# Nanobody substitutions against an SH3 domain-containing protein

The target is an SH3 domain-containing protein from Alphaproteobacteria.

Target sequence: MTRRIVIADHAAIYPDPVRVERGAVLVLDGREDIWDGHRWLWATDPEGRAGWVPDTLISPEDTPPRALRRYSALELTCRAGELLELVDATHGWGWCRSATGAEGWLPLRNLGLPPDT

Starting nanobody, numbered sequentially along the chain: EVQLVESGGGLVQPGRSLTLSCAASGFTVSDYVMGWYRQAPGKQRELVAAIYGDIIGYYDSVRGRFTISRDNAKNSIYLQMNSLRPEDTALYYCARIQDYEDSTDLYEYWGQGTQVTVSS

The predicted pose of the binder on its target:
Amino acid sequence: MTRRIVIADHAAIYPDPVRVERGAVLVLDGREDIWDGHRWLWATDPEGRAGWVPDTLISPEDTPPRALRRYSALELTCRAGELLELVDATHGWGWCRSATGAEGWLPLRNLGLPPDT
Amino acid sequence: EVQLVESGGGLVQPGRSLTLSCAASGFTVSDYVMGWYRQAPGKQRELVAAIYGDIIGYYDSVRGRFTISRDNAKNSIYLQMNSLRPEDTALYYCARIQDYEDSTDLYEYWGQGTQVTVSS
Repeated sequence: MTRRIVIADHAAIYPDPVRVERGAVLVLDGREDIWDGHRWLWATDPEGRAGWVPDTLISPEDTPPRALRRYSALELTCRAGELLELVDATHGWGWCRSATGAEGWLPLRNLGLPPDT
Repeated sequence: EVQLVESGGGLVQPGRSLTLSCAASGFTVSDYVMGWYRQAPGKQRELVAAIYGDIIGYYDSVRGRFTISRDNAKNSIYLQMNSLRPEDTALYYCARIQDYEDSTDLYEYWGQGTQVTVSS
């Protein structure tokens, strides 16, 4: 069962989120953030878009760092009471799809789910 | 022990109404996201309505026809189903929506279901 109810509003506030294909070089400046036990890295993609990405997107042994998979940091704007499909989850965020076909990340706690999935 | 017992299903004609009830034991319903799921033959179980505090959500095909509610004193949730259609025919389950880590316990947090059949 993949459908979940949004229990708190979420607004996407970053207009140009990181987006990379597998193998793309990511430029890391050394900034990290730990949120609910999950490690995030500040990265710039080849198009110059910068933002937080999950630490599992790269191998620490790679020089230069490269995306291990296709990844988008796009967030989904939604309101409490919406039913969304939860497609994937990592680092306390869920990739969701709305009834209108919009997709993006929102925090798992906004779905009533614990962040440590 | 967590238990959820659904009741109120039946055979009804299109356009009629039914109220489903779900009595919960072993936990307090107001502490969790609670939902009604349905499963038609050959289909996956799908969430059709959910409630958490004052937050209520409905699947588009039932919005305006179905109403979920909670009675904290009876530790129960309900689904009022109005203007029933043949496509609402399904086995209906009450569920406590799981923590992500507890997804393997799905069968322990919903009952056997109650059948709703909408037919002429």

Every structure and binding verdict here is predicted from a modeled interface, not measured.

## Step 1: Gly57Pro

Gly57, in the binder's CDR2, grazes target Ile5, Gly81 and Leu83. What happens when proline takes its place?

Result: The variant ranks worse than the starting sequence and cannot be placed reliably on the target. Proline may forbid a backbone shape that glycine allows.

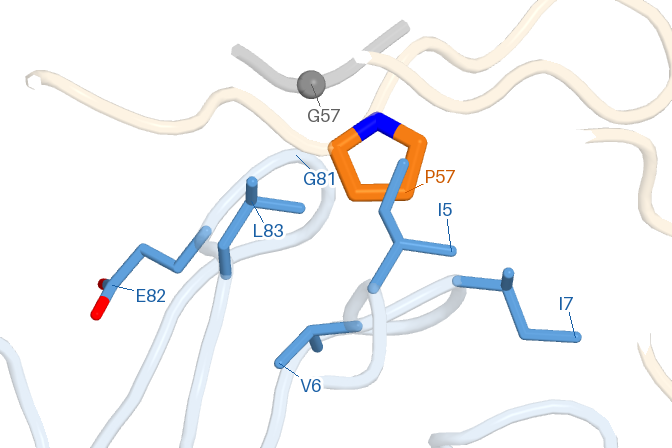
Gly57Pro, overlaid on the parent pose near target Ile5, Gly81 and Leu83, with the old residue gray, the new one orange and the target blue. These views use one predicted model apiece and draw its polar contacts as dashes; the text goes by what most predictions agree on, which may be fewer bonds.

## Step 2: Asp99Gln and Glu108Lys

In CDR3, Asp99 brushes target Pro114, while Glu108 has no lasting partner. How does replacing both acids affect the prediction?

Result: The pair ranks far better and becomes the parent sequence. Gln99 rests against target Ile7, and Lys108 meets target Thr117 and hydrogen-bonds to its backbone. Binder Val33 and Leu47 also gain contacts with target Ile7 and Ile5, respectively. Lysine plausibly suits the acidic neighborhood of target Asp116, but neither substitution can be credited alone.

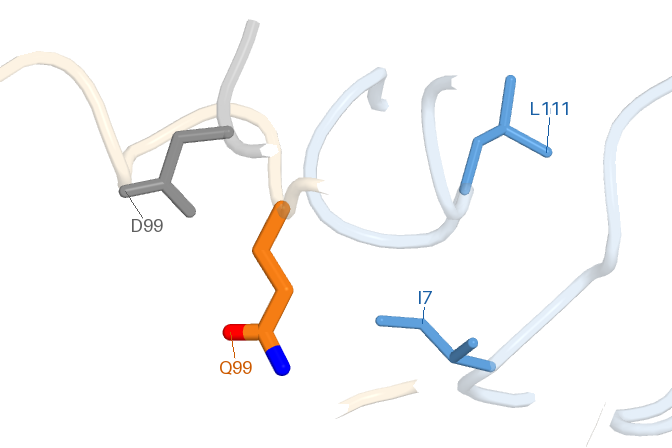
Asp99Gln near target Ile7 and Leu111, with the old binder overlaid on the new pose.

## Step 3: Tyr52His and Tyr100Gly

Tyr52 in CDR2 lies against target Ile7, and Tyr100 in CDR3 against target Gly92, Leu108 and Arg109. What follows when both shrink?

Result: This is a far poorer predicted binder, with no dependable pose. Lost aromatic packing and a looser CDR3 could both contribute.

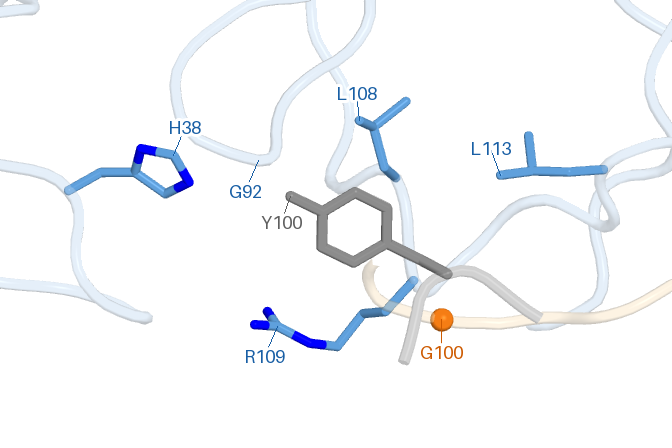
Tyr100Gly, overlaid on the parent pose near target Gly92, Leu108 and Arg109.

## Step 4: Gln98Ile

Gln98 in CDR3 touches target Leu113, and their backbones share a hydrogen bond. How does a branched, nonpolar side chain fare here?

Result: Isoleucine comes out ahead in the prediction and joins the parent sequence. It keeps both interactions with target Leu113 and adds contact with Pro115. A hydrocarbon side chain probably fits these nonpolar neighbors better than an amide, while the backbone bond needs no polar side chain.

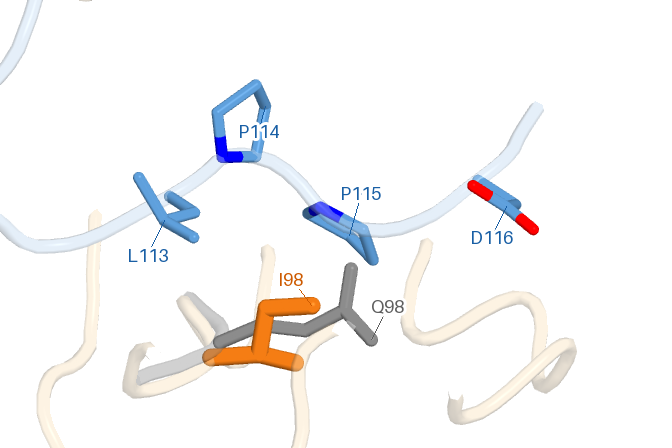
Gln98Ile beside target Leu113, Pro114, Pro115 and Asp116.

## Step 5: Tyr109Trp

Tyr109 in CDR3 sits against target Pro115. What does a larger ring system do?

Result: The design ranks worse. Trp109 still meets target Pro115, and binder Ile97 gains a contact with target Ile5, so the contacts do not explain the decline.

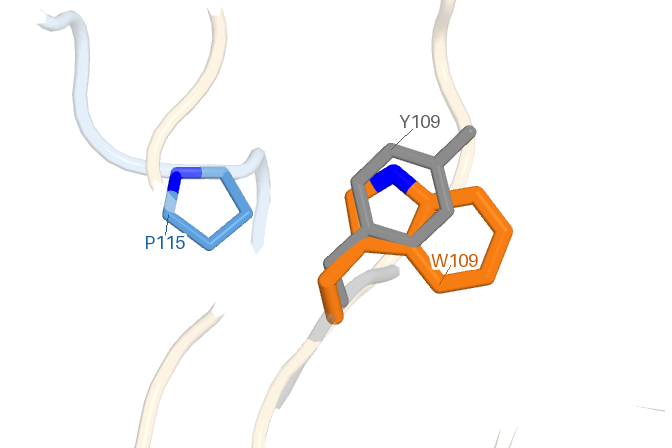
Tyr109Trp beside target Pro115.

## Step 6: Ile56Thr

Ile56 in CDR2 makes glancing contact with target Gly81. How does threonine, also branched but polar, compare?

Result: The variant is expected to be a much weaker binder. Thr56 skims target Ile5 and Gly81, a difference too small to account for the drop. Isoleucine may instead support the shape of CDR2.

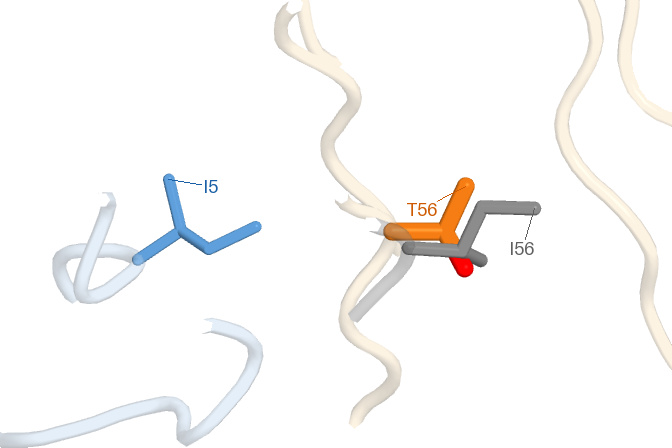
Ile56Thr near target Ile5.

## Step 7: Tyr58Phe and Leu106Pro

Tyr58 in CDR2 lightly touches target Gly81 and Leu83, and Leu106 in CDR3 grazes target Asp116. What comes of removing a hydroxyl and adding a proline?

Result: Together they rank far worse, and the binder sits differently. Phe58 now contacts target Pro115 and forms a backbone hydrogen bond with Leu113, while Pro106 has no steady partner. Proline may reshape CDR3, though the two effects cannot be separated.

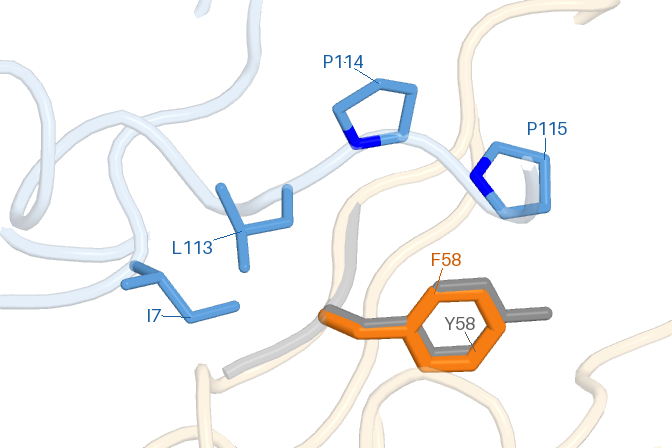
Tyr58Phe near target Leu113 and Pro115, with the old binder overlaid on the new pose.

## Step 8: Tyr52His

Binder Tyr52 rests on target Ile7. What does histidine do here when Tyr100 stays in place?

Result: Alone, it comes out far behind in the prediction, and no reliable pose emerges. The smaller, more polar ring probably covers target Ile7 poorly. This substitution could account for step 3 without any help from Tyr100Gly.

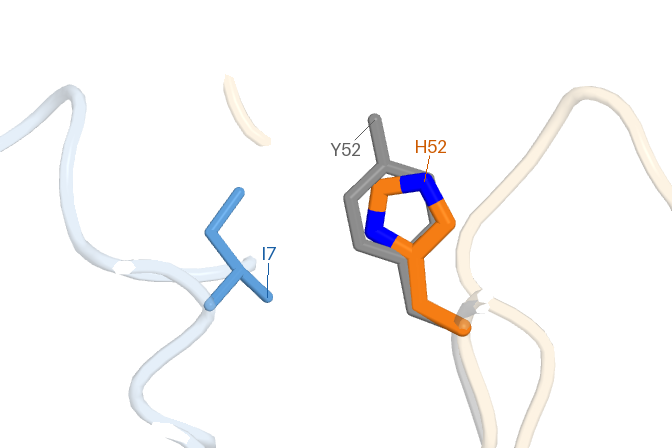
Tyr52His, overlaid on the parent pose beside target Ile7.

## Step 9: Gln99Tyr and Asp105His

In the current parent sequence, Gln99 brushes target Ile7 and Leu113, and Asp105 has no consistent contact. How do rings fare at these CDR3 positions?

Result: The variant is a far poorer predicted binder. It adopts another pose, with Tyr99 against target Ala99 and His105 still unengaged. Added bulk or the lost charge may alter the loop.

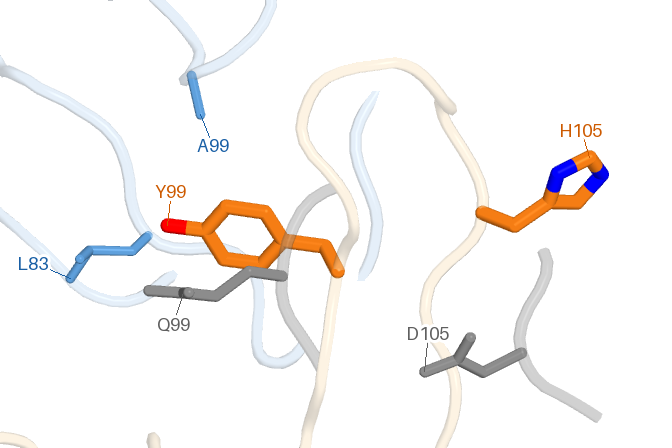
Gln99Tyr and Asp105His with target Leu83 and Ala99, the old binder overlaid on the new pose.

## Step 10: Tyr59Ile

Tyr59 in CDR2 lies against target Arg3 and hydrogen-bonds to it. What changes with isoleucine?

Result: It ranks far worse. Ile59 contacts target Leu83 instead. Binder Glu46 loses touch with target Arg3, and binder Leu47 loses both its backbone hydrogen bond to Arg3 and its contact with target Ile5. Tyrosine seems to hold this whole patch together.

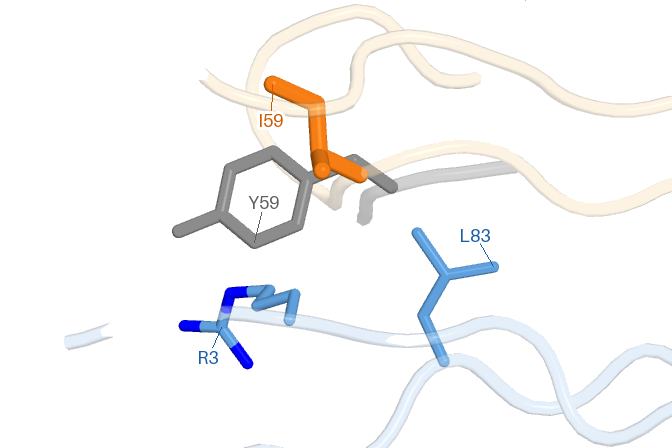
Tyr59Ile with target Arg3 and Leu83.

## Step 11: Ile55Asp and Ile98Asp

Ile55 in CDR2 meets target Ile7 and Ala80. Ile98 in CDR3 meets target Leu113 and Pro115, with a backbone hydrogen bond to the former. What if both become aspartate?

Result: Much weaker binding is expected, and the binder has no trustworthy placement. Burying charges against nonpolar patches likely costs them their surrounding water with little in return.

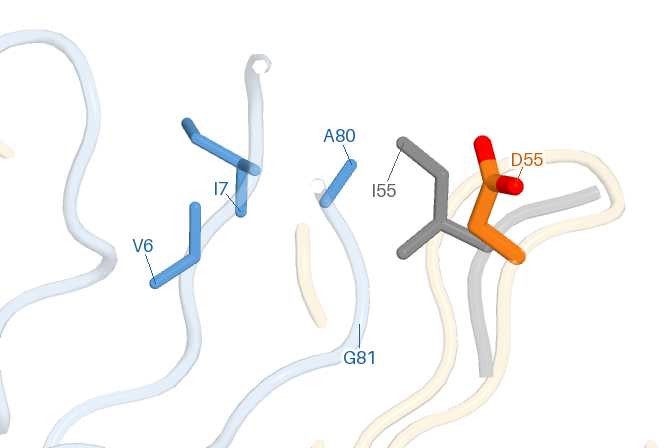
Ile55Asp, overlaid on the parent pose near target Ile7 and Ala80.

## Step 12: Tyr52Arg and Tyr100Pro

Binder Tyr52 covers target Ile7, while Tyr100 reaches target Gly92, Leu108, Arg109 and Leu113. How do arginine and proline compare?

Result: This pair falls far behind in the prediction. In a different pose, Arg52 finds no stable partner and Pro100 touches target Arg4 and Leu113. A charge probably suits target Ile7 poorly, and proline may also constrain CDR3.

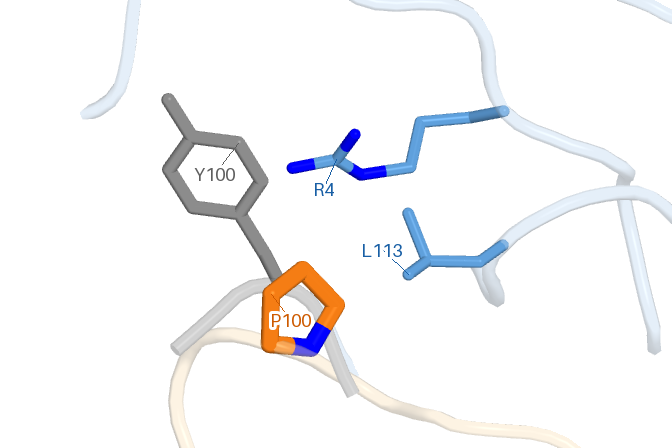
Tyr100Pro near target Arg4 and Leu113, with the old binder overlaid on the new pose.

## Step 13: Tyr59Phe

Binder Tyr59 offers target Arg3 both packing and a hydrogen bond. What happens when only its hydroxyl goes?

Result: Phenylalanine ranks worse. The ring stays against target Arg3, but the hydrogen bond disappears. The penalty is smaller than with isoleucine, suggesting that ring and hydroxyl each contribute.

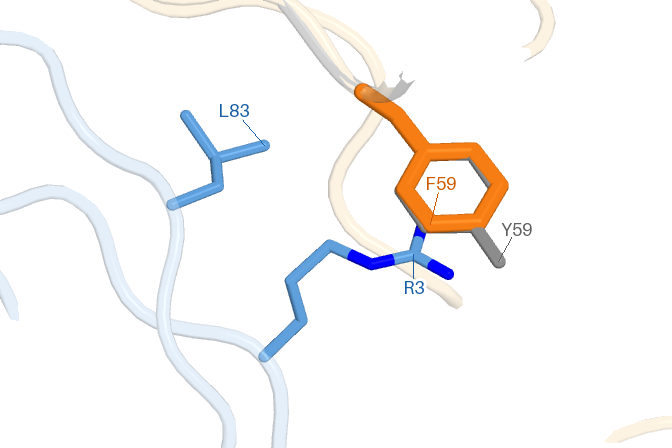
Tyr59Phe with target Arg3 and Leu83.

## Step 14: Ile97Asn and Tyr100Gln

In CDR3, Ile97 contacts target Gly112 and Leu113, and Tyr100 spans target Gly92, Leu108, Arg109 and Leu113. What do two amides do here?

Result: They give a poorer predicted binder, docked in another way. Asn97 touches target Gly81 and hydrogen-bonds to its backbone, while Gln100 meets target Glu82. These contacts apparently do not make up for the original packing.

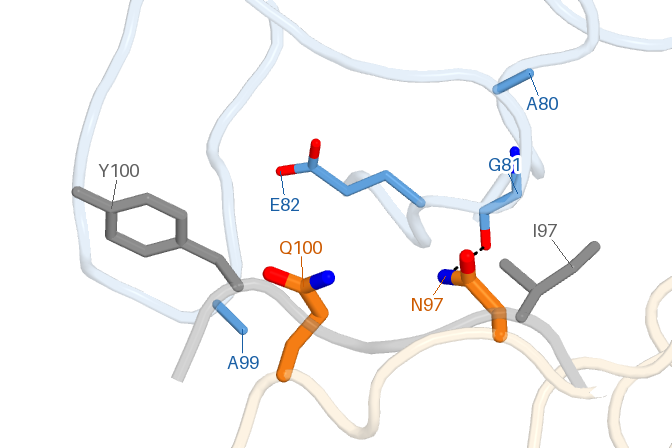
Ile97Asn and Tyr100Gln near target Gly81 and Glu82, with the old binder overlaid on the new pose.

## Step 15: Lys108Asn

Binder Lys108 lies along target Asp116 and Thr117, hydrogen-bonding to the latter's backbone. How does a shorter, neutral residue fare?

Result: Asparagine comes out behind in the prediction. It touches both target residues but lacks the hydrogen bond. Lysine's reach and positive charge probably suit this acidic end of the target chain.

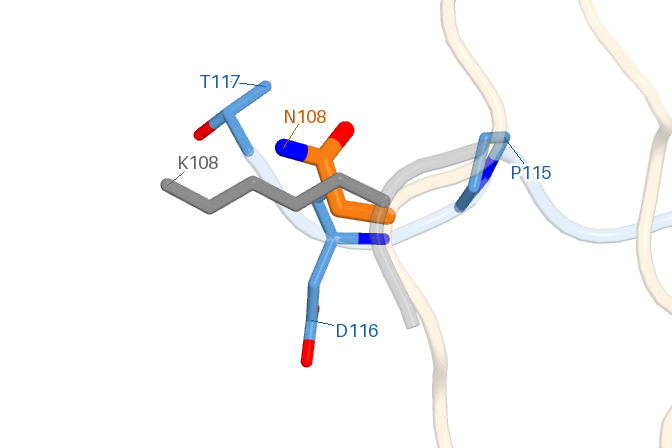
Lys108Asn beside target Pro115, Asp116 and Thr117.

## Step 16: Tyr100Asp and Leu106Met

Binder Tyr100 rests on target Gly92, Leu108, Arg109 and Leu113, while Leu106 skims target Asp116. What follows with aspartate and methionine?

Result: The variant is expected to be a weaker binder. Neither new residue holds a contact, the pose shifts, and framework Gln44 loses its hydrogen bond to the backbone of target Met1. Loss of the aromatic ring is a plausible cause, although methionine may contribute.

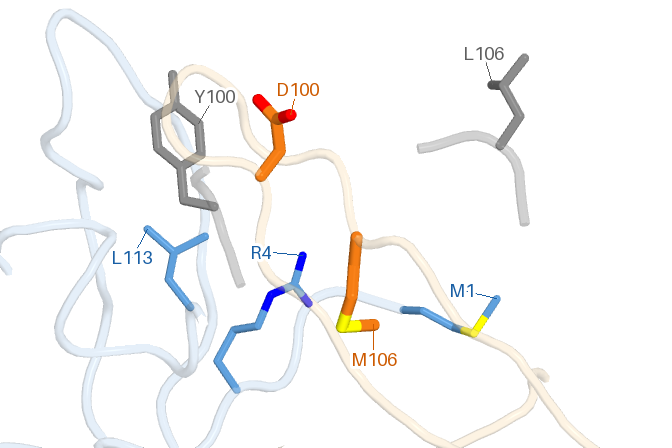
Tyr100Asp and Leu106Met with target Met1, Arg4 and Leu113, the old binder overlaid on the new pose.

## Step 17: Tyr59Gln and Leu106Asn

Binder Tyr59 contacts and hydrogen-bonds to target Arg3, and Leu106 brushes target Asp116. How do amides at both positions compare?

Result: The design ranks far worse and yields no convincing pose. Glutamine can form hydrogen bonds but lacks the ring that target Arg3 seems to favor. The share due to Leu106Asn is unknown.

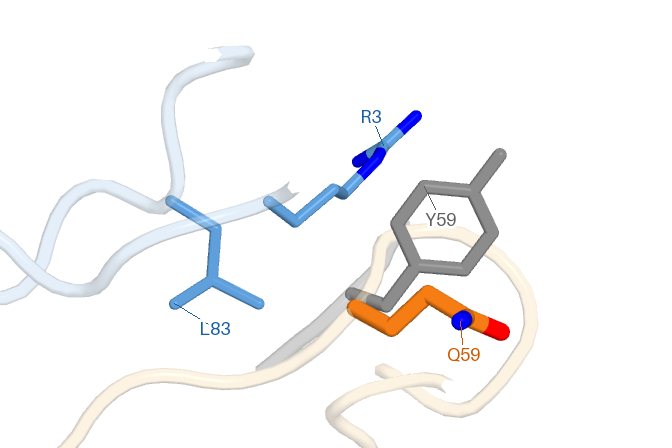
Tyr59Gln with target Arg3 and Leu83.

## The design with Gln98Ile, Asp99Gln and Glu108Lys

The best design carries the substitutions from steps 2 and 4. It ranks far better than the start, and its interface is predicted with confidence.

Final sequence: EVQLVESGGGLVQPGRSLTLSCAASGFTVSDYVMGWYRQAPGKQRELVAAIYGDIIGYYDSVRGRFTISRDNAKNSIYLQMNSLRPEDTALYYCARIIQYEDSTDLYKYWGQGTQVTVSS

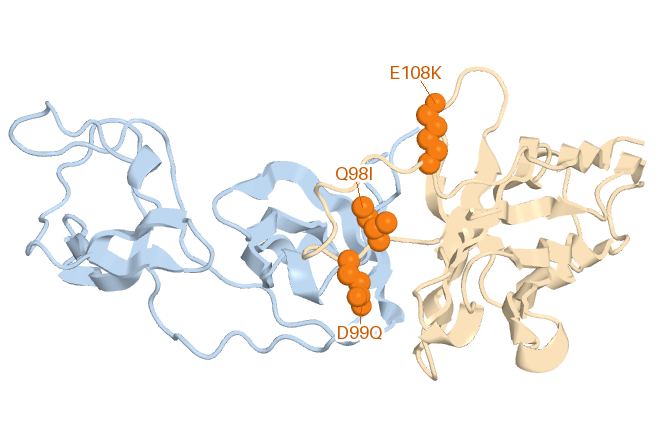
The whole final complex, with the target pale blue, the binder pale orange and the side chains from Gln98Ile, Asp99Gln and Glu108Lys as orange spheres.

## What does this target want from a binder?

Near the start of the target chain, the predictions favor tyrosine at binder position 59, giving target Arg3 both a ring and a hydrogen bond. They also favor largely nonpolar cover for target Ile5 and Ile7, supplied by binder Tyr52 with Val33, Leu47, Ala50 and Ile55. Framework residues extend this surface over target Met1, Arg3 and Arg4.

At the other end, they favor nonpolar Ile98 against target Leu113 and Pro115, and long, positive Lys108 beside target Asp116 and Thr117. Binder Tyr109 and Trp110 also line this stretch. Binder Ile55, Ile97, Gln99 and Tyr100 look worth keeping, though the evidence comes only from paired substitutions.

The predictions disfavor charges or small polar groups in place of nonpolar packing, proline at binder position 57 and tryptophan at 109. They also favor keeping isoleucine over threonine at 56, so a residue with little target contact should not be assumed free to change.